Designing a minibinder against the mRNA interferase HigB

The chosen site on HigB, a bacterial toxin that cleaves mRNA, posed a problem of mixed chemistry. Its strands presented hydrophobic and aromatic side chains, with arginines and lysines close by. A binder had to cover the greasy surface without leaving nearby charges or backbone groups stripped of water and unpaired. All structures and effects on binding described here came from prediction, and none was measured in a laboratory.

Target sequence: MRIIKAATIREMAHDHPRAEMALVRWLRISKAARWRHLAEVRTAFRAADEVKVASGRTVVVFNIGGNKNRLIAAIHYNMGKLYVLGFMSHREYSLDRWKESL

Starting binder, 87 residues: MSEAGLQSDDVDDVIEFFNALLRRAKSKKTKHRIKWYLALANVVKAALDDGEEFDPSDFYAMMRTEGSDLLRAIRRAEANGEAPDDQ

Here is the predicted structure of the unmutated complex.
Amino acid sequence: MRIIKAATIREMAHDHPRAEMALVRWLRISKAARWRHLAEVRTAFRAADEVKVASGRTVVVFNIGGNKNRLIAAIHYNMGKLYVLGFMSHREYSLDRWKESL
Amino acid sequence: MSEAGLQSDDVDDVIEFFNALLRRAKSKKTKHRIKWYLALANVVKAALDDGEEFDPSDFYAMMRTEGSDLLRAIRRAEANGEAPDDQ
Repeated sequence: MRIIKAATIREMAHDHPRAEMALVRWLRISKAARWRHLAEVRTAFRAADEVKVASGRTVVVFNIGGNKNRLIAAIHYNMGKLYVLGFMSHREYSLDRWKESL
Repeated sequence: MSEAGLQSDDVDDVIEFFNALLRRAKSKKTKHRIKWYLALANVVKAALDDGEEFDPSDFYAMMRTEGSDLLRAIRRAEANGEAPDDQ
């Protein structure tokens, strides 16, 4: 997938030492992948889930570093593009505030 | 508001156009549609500002189509005097 923006993931990894290995692994796998639907995403990231946001659009949420963090992406499968929308703690994610701006 | 910002290949002009749409929109549904495209545009802006190597042409094409549809919907609502979204 074309990751928009890969540098953001590297910055997050630098800023979050406990999540660094998981973020670097996520970036390596997702850059090499050519996912066409969620089922293919789940072959690489079993806990990946689709979540509907306020716009009615669907994002894909990844578990990073076990259940400690969530990475939020919009995936345009037909264009091979993945937009990195956010990265947050599980606690912040569970408040659902991030859904209101999407 | 001019559609010239919508025809631009400058992501800052596109963002400004969608922010102007957001200020005019009355319905929650229309506001949420605009916020979605602004979220994508901000990601693209960050990538372009960093000089990341990707082709933004499909993004600009999408924004032109969706921005035009949104502007048409907003103009229709304004012409009909529709109340703010209260749902």

In the starting model, the binder's helix 2 lay across the site, with W36 among target V53, V59, A74, L85 and L102. The following loop ran past target R2 and I4, and helix 3 reached target H76, M79 and K81. Every mutation below was made in the binder and compared with the reference, meaning the best design up to that step.

Step 1. Between the reference and the A46E variant, neither was predicted to bind better, so the mutation was not kept. A46, in helix 2, rested against target K5, and glutamate did the same. No salt bridge appeared, a reminder that neighbouring opposite charges do not necessarily pair.

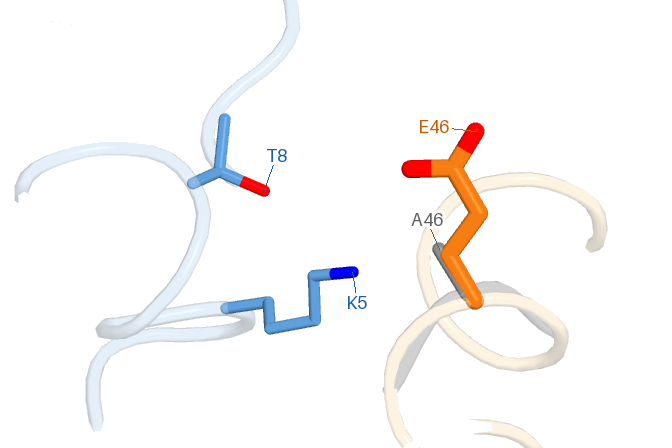
A46E beside target K5 and T8, with the old side chain in gray, the new one in orange and target residues in blue. These views use one predicted model apiece and draw its polar contacts as dashes; only those that persist from model to model count as bonds in the text.

Step 2. After D55W, the modelled interface was far less stable, and the reference stood. The backbone of loop residue D55 had hydrogen-bonded to target K81, whereas tryptophan found no lasting contact. Binder E52 gained a salt bridge to target R2 but lost its hydrogen bonds to the backbone of target A6 and A7, and binder V44 left target Y83. The substitution probably disturbed the seating of the whole loop.

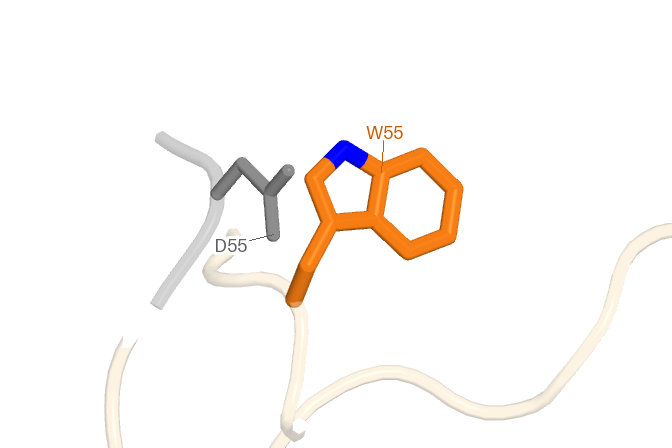
D55W, with no target residue near enough to be drawn.

Step 3. The variant with A4E and D10N was a better predicted binder than the reference and replaced it. Both positions lay in loop near the binder's N-terminus, and neither held a steady contact with the target before or after. The contacts did not explain the gain, and neither mutation could be credited alone.

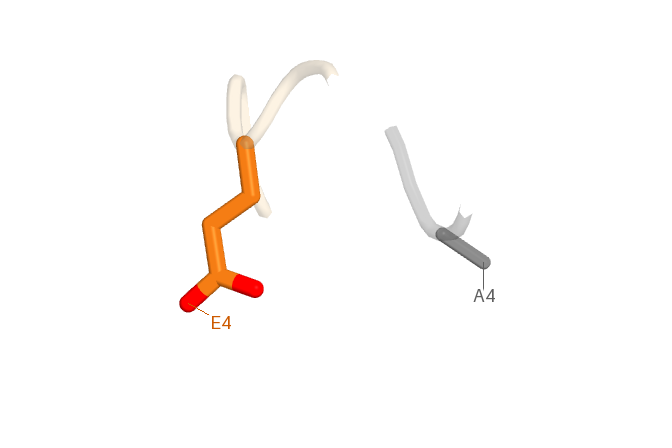
A4E, with the old binder laid onto the new pose and no target residue near enough to be drawn.

Step 4. With F54Y and D58R, binding was expected to be much poorer, and both were discarded. In the reference, loop residue F54 lay against target R2 and I4, while D58 in helix 3 touched target M79 and formed a salt bridge with K81. The variant could not be placed reliably on the target. Arginine facing a lysine was a plausible cause, although the added hydroxyl at position 54 may also have mattered.

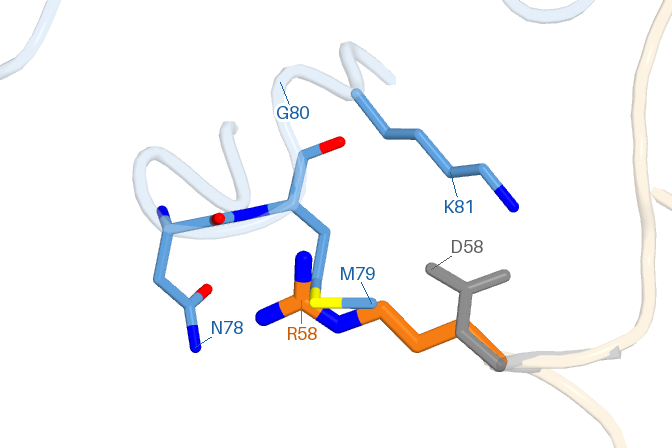
D58R near target M79 and K81, with the variant laid onto the earlier design's pose.

Step 5. Of the reference and the variant carrying L40H and E52G, the reference was by far the better predicted binder and was retained. Histidine kept the contact that L40, in helix 2, had made with target Y83 and added a hydrogen bond to target H76. In the loop, glycine gave up the contacts of E52 with target K5 and the backbone of A6 and A7. Binder V44, F54 and D55 also lost contacts, with target Y83, R2 and K81 respectively. A more flexible loop or a polar ring replacing leucine could each have outweighed the new bond.

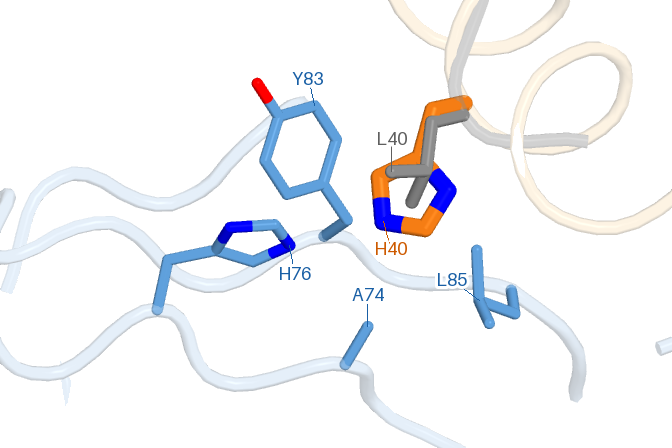
L40H among target A74, H76, Y83 and L85.

Step 6. The modelled interface after E53D was about as stable as before, and the reference was unchanged. This loop residue hydrogen-bonded to target R2 through its backbone, as did the aspartate. That probably explained why shortening the side chain made little difference.

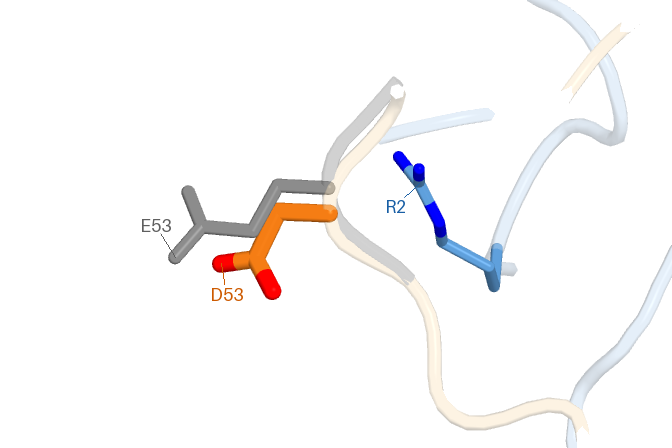
E53D next to target R2.

Step 7. The variant with V43A and D55N was a worse predicted binder than the reference and was dropped. V43, in helix 2, had sat against target I4 and Y83, which alanine only grazed. N55 merely brushed target K81, without the earlier backbone hydrogen bond. Binder A47 and D50 also lost their hold on target K5, including the salt bridge from D50. Reduced hydrophobic filling and a shifted loop were both reasonable explanations.

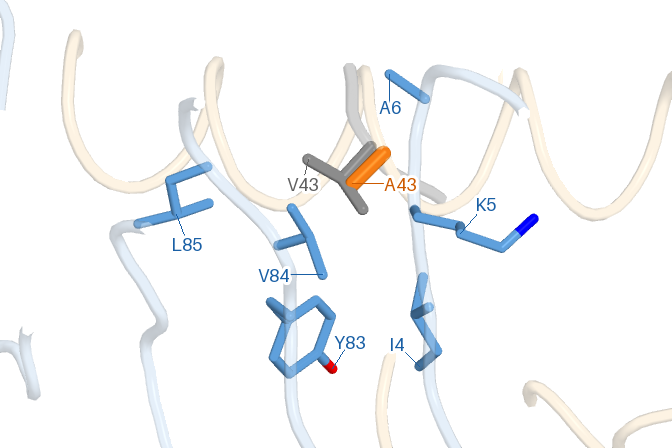
V43A near target I4, K5, A6 and Y83.

Step 8. With L40F and D58W, binding was predicted to be much poorer, so neither was kept. Large rings replaced the leucine against target Y83 and the aspartate paired with target K81, and no dependable bound arrangement emerged. Crowding or the missing salt bridge could have been responsible, but this step did not separate the mutations.

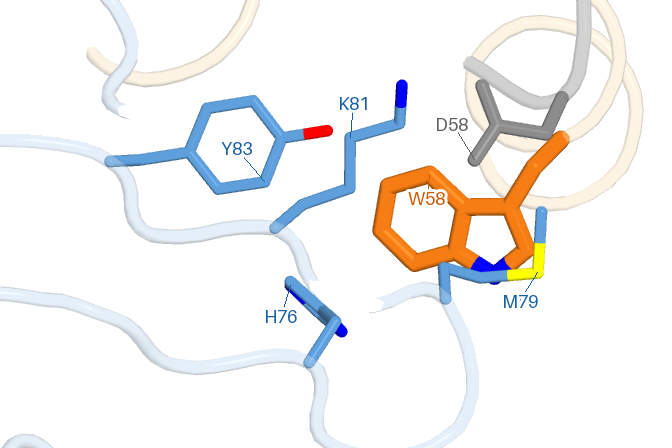
D58W among target H76, M79, K81 and Y83.

Step 9. Between the reference and the variant with A61E and A79E, the prediction favored neither, and the reference stayed. Both positions were in helix 3 and had no sustained target contact as alanine or glutamate. Extra negative charge away from the interface apparently offered little.

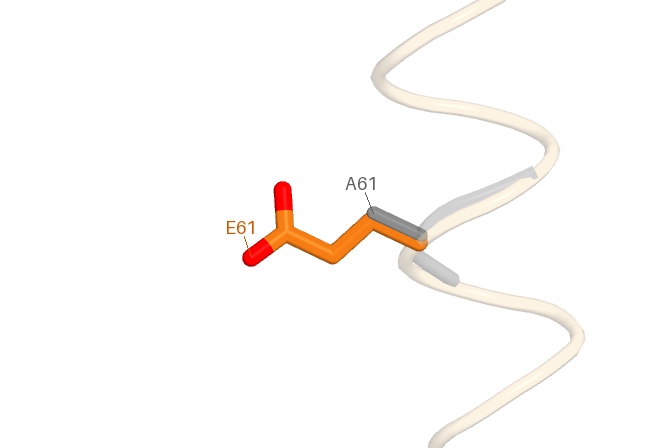
A61E, with no target residue near enough to be drawn.

Step 10. After D50N, the modelled interface was more stable, and this variant became the reference. D50, in helix 2, had formed a salt bridge with target K5 but also sat near the like charge of target E11. Asparagine gave up the bridge and hydrogen-bonded to the backbone of target A6. Binder V43 moved from target Y83 toward K5, binder A46 met target A6, and binder A47 and E52 eased away from K5. A neutral amide seemed to suit this spot because it could bond to backbone without repelling E11.

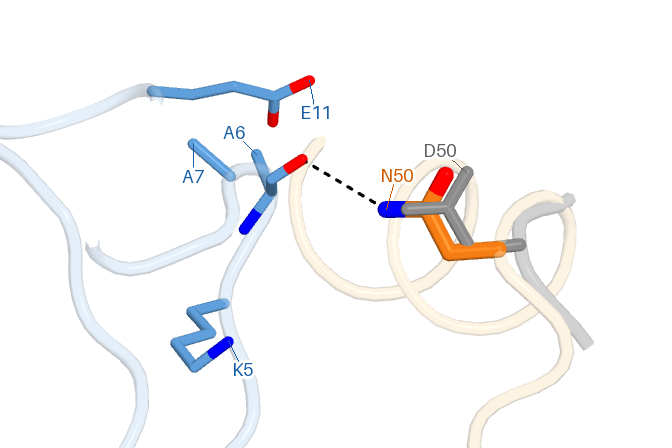
D50N near target K5, A6, A7 and E11.

Step 11. The E52A variant was a far worse predicted binder than the reference and was set aside. Loop residue E52 had no steady target contact by this stage, yet its replacement left the binder's placement uncertain. Direct contacts did not account for this. The glutamate may have supported the loop's shape or offered longer-range attraction to basic residues such as target R2.

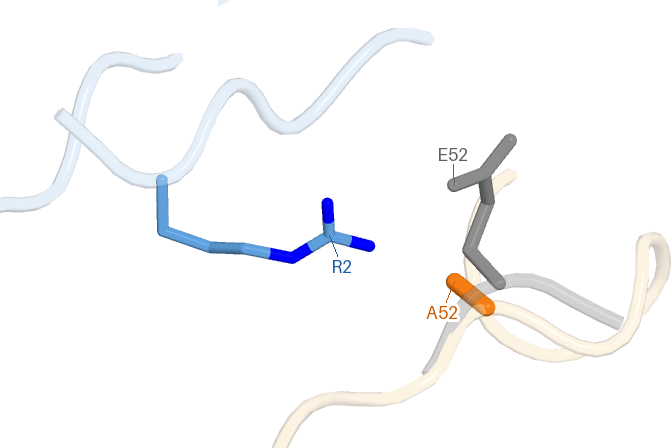
E52A near target R2, with the variant laid onto the earlier design's pose.

Step 12. With E52K and F59H, binding was again expected to be much poorer, and the reference held. F59, in helix 3, had only skimmed target Y83, and the variant gave no trustworthy complex. Losing E52 might have been enough, given step 11, but the reversed charge or the more polar ring at position 59 could have contributed.

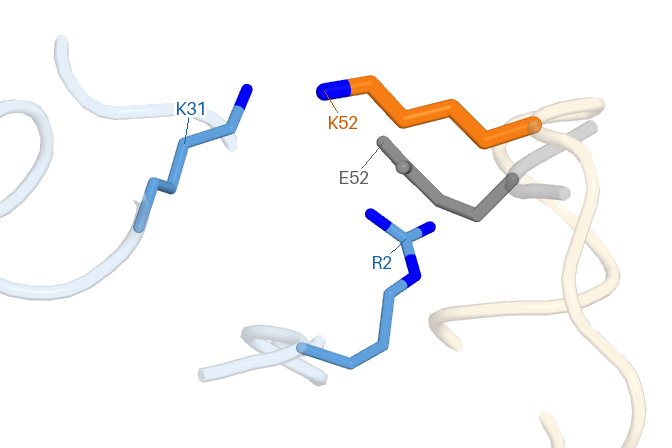
E52K near target R2 and K31, with the variant laid onto the earlier design's pose.

Step 13. Of the reference and the variant with A47E and D58S, the reference was much the better predicted binder and remained in place. A47, in helix 2, had lightly touched target I4 and K5. Glutamate there formed a salt bridge with target R2, lay against I4 and hydrogen-bonded to the backbone of K5. Serine at position 58 hydrogen-bonded to target K81 but lost the salt bridge and the M79 contact. That loss, or the cost of partly burying E47, may have outweighed the added contacts.

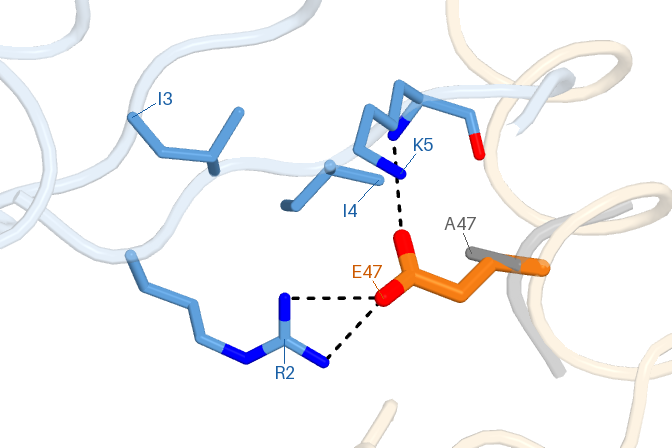
A47E beside target R2, I3, I4 and K5.

Step 14. After A47P, the modelled interface was far less stable, and alanine was retained. Proline pressed against target K5, where alanine had made only light contact. It also lacks the amide hydrogen needed for helical hydrogen bonding, so it probably strained helix 2 just where the helix met the target.

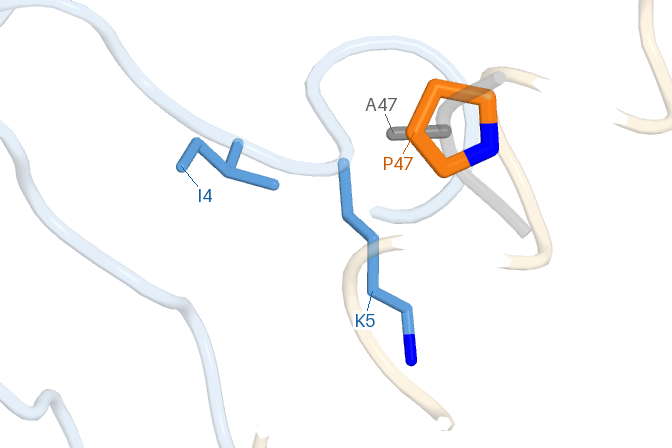
A47P beside target I4 and K5.

Step 15. The D58W variant was a far worse predicted binder than the reference and was rejected. With tryptophan replacing the aspartate that touched target M79 and paired with K81, no reliable binding geometry was found. This mutation alone could therefore have accounted for step 8, leaving the effect of L40F unknown. Arginine, serine and tryptophan all removed the negative charge facing K81, which suggested that the charge mattered.

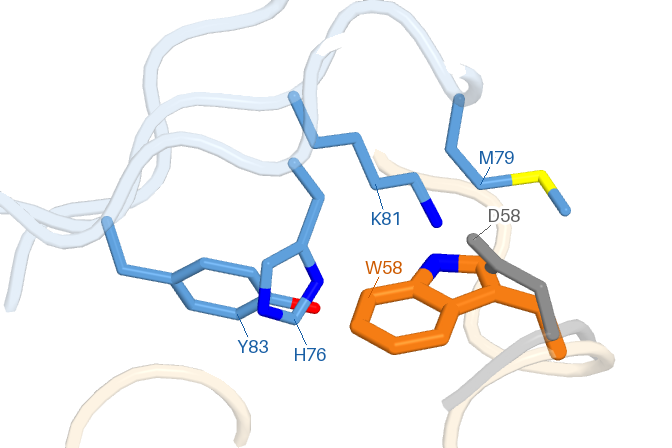
D58W near target H76, M79, K81 and Y83, with the variant laid onto the earlier design's pose.

Step 16. With N42R and P56L, binding was predicted to be better, and both entered the reference. Position 42, in helix 2, had no steady target contact either way. In the loop, leucine brushed target I4 and K81, where proline had made no lasting contact. Binder V44 gained contact with target I4, F59 with target Y83, and M62 with target M79. Releasing the proline's backbone constraint may have let the helices settle closer, though the share of N42R was unresolved.

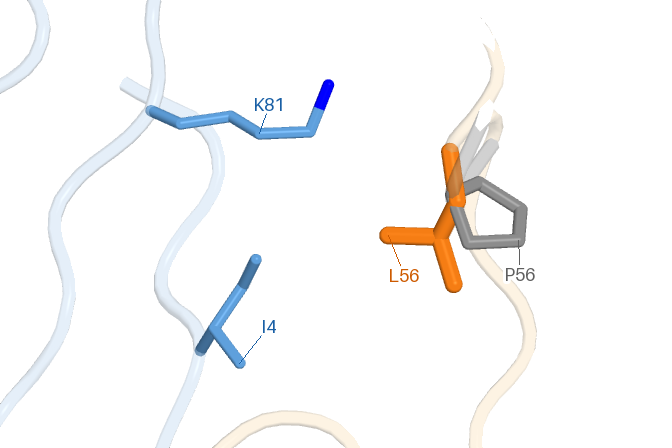
P56L near target I4 and K81.

Step 17. Of the reference and the A47D variant, the reference was the better predicted binder and was kept. Aspartate lay more firmly against target I4 and K5 than alanine had, but formed no salt bridge. Binder F54 gained contact with target K81, while binder E53 lost its backbone hydrogen bond to target R2. An unpaired charge beside isoleucine, on a residue that favors helices less than alanine, was a plausible cost.

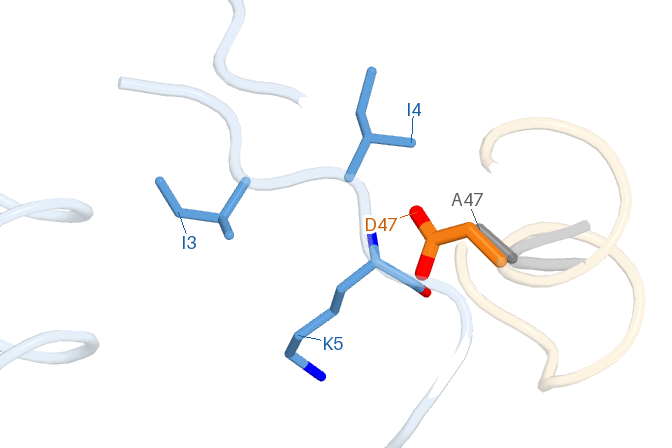
A47D beside target I3, I4 and K5.

The best design overall was the one from step 16, carrying A4E, D10N, N42R, D50N and P56L. It was predicted to bind far better than the start, and its interface was modelled with confidence.

Final binder: MSEEGLQSDNVDDVIEFFNALLRRAKSKKTKHRIKWYLALARVVKAALDNGEEFDLSDFYAMMRTEGSDLLRAIRRAEANGEAPDDQ

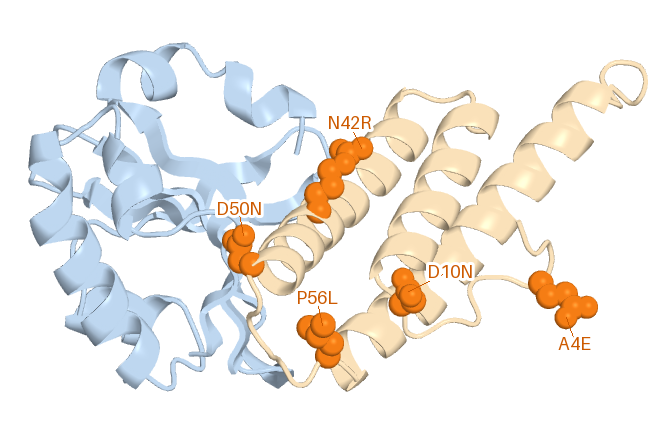
The final complex, with the target in pale blue, the binder in pale orange and side chains that differ from the start as orange spheres.

The predictions favored a hydrophobic centre, with binder L40, V43, V44, F54 and F59 covering target I4 and Y83, and M62 meeting target H76 and M79. Binder W36 occupied the patch around target V59 and L85, flanked by H32 against target A54 and S55 and by Y37 bonded to target R57. Those aromatic residues were never varied, so their importance was inferred from contacts alone.

Around that centre, the predictions favored aspartate at binder position 58 opposite target K81, a neutral amide at 50 near target A6 and E11, and small, helix-forming alanine at 47. The loop fared best with glutamate at 52, backbone hydrogen bonds from 53 and 55 to target R2 and K81, and leucine at 56, tested only alongside N42R. The changes to avoid, on this computed evidence, were removing the acid at 52 or 58, putting tryptophan at 55, and placing proline or aspartate at 47.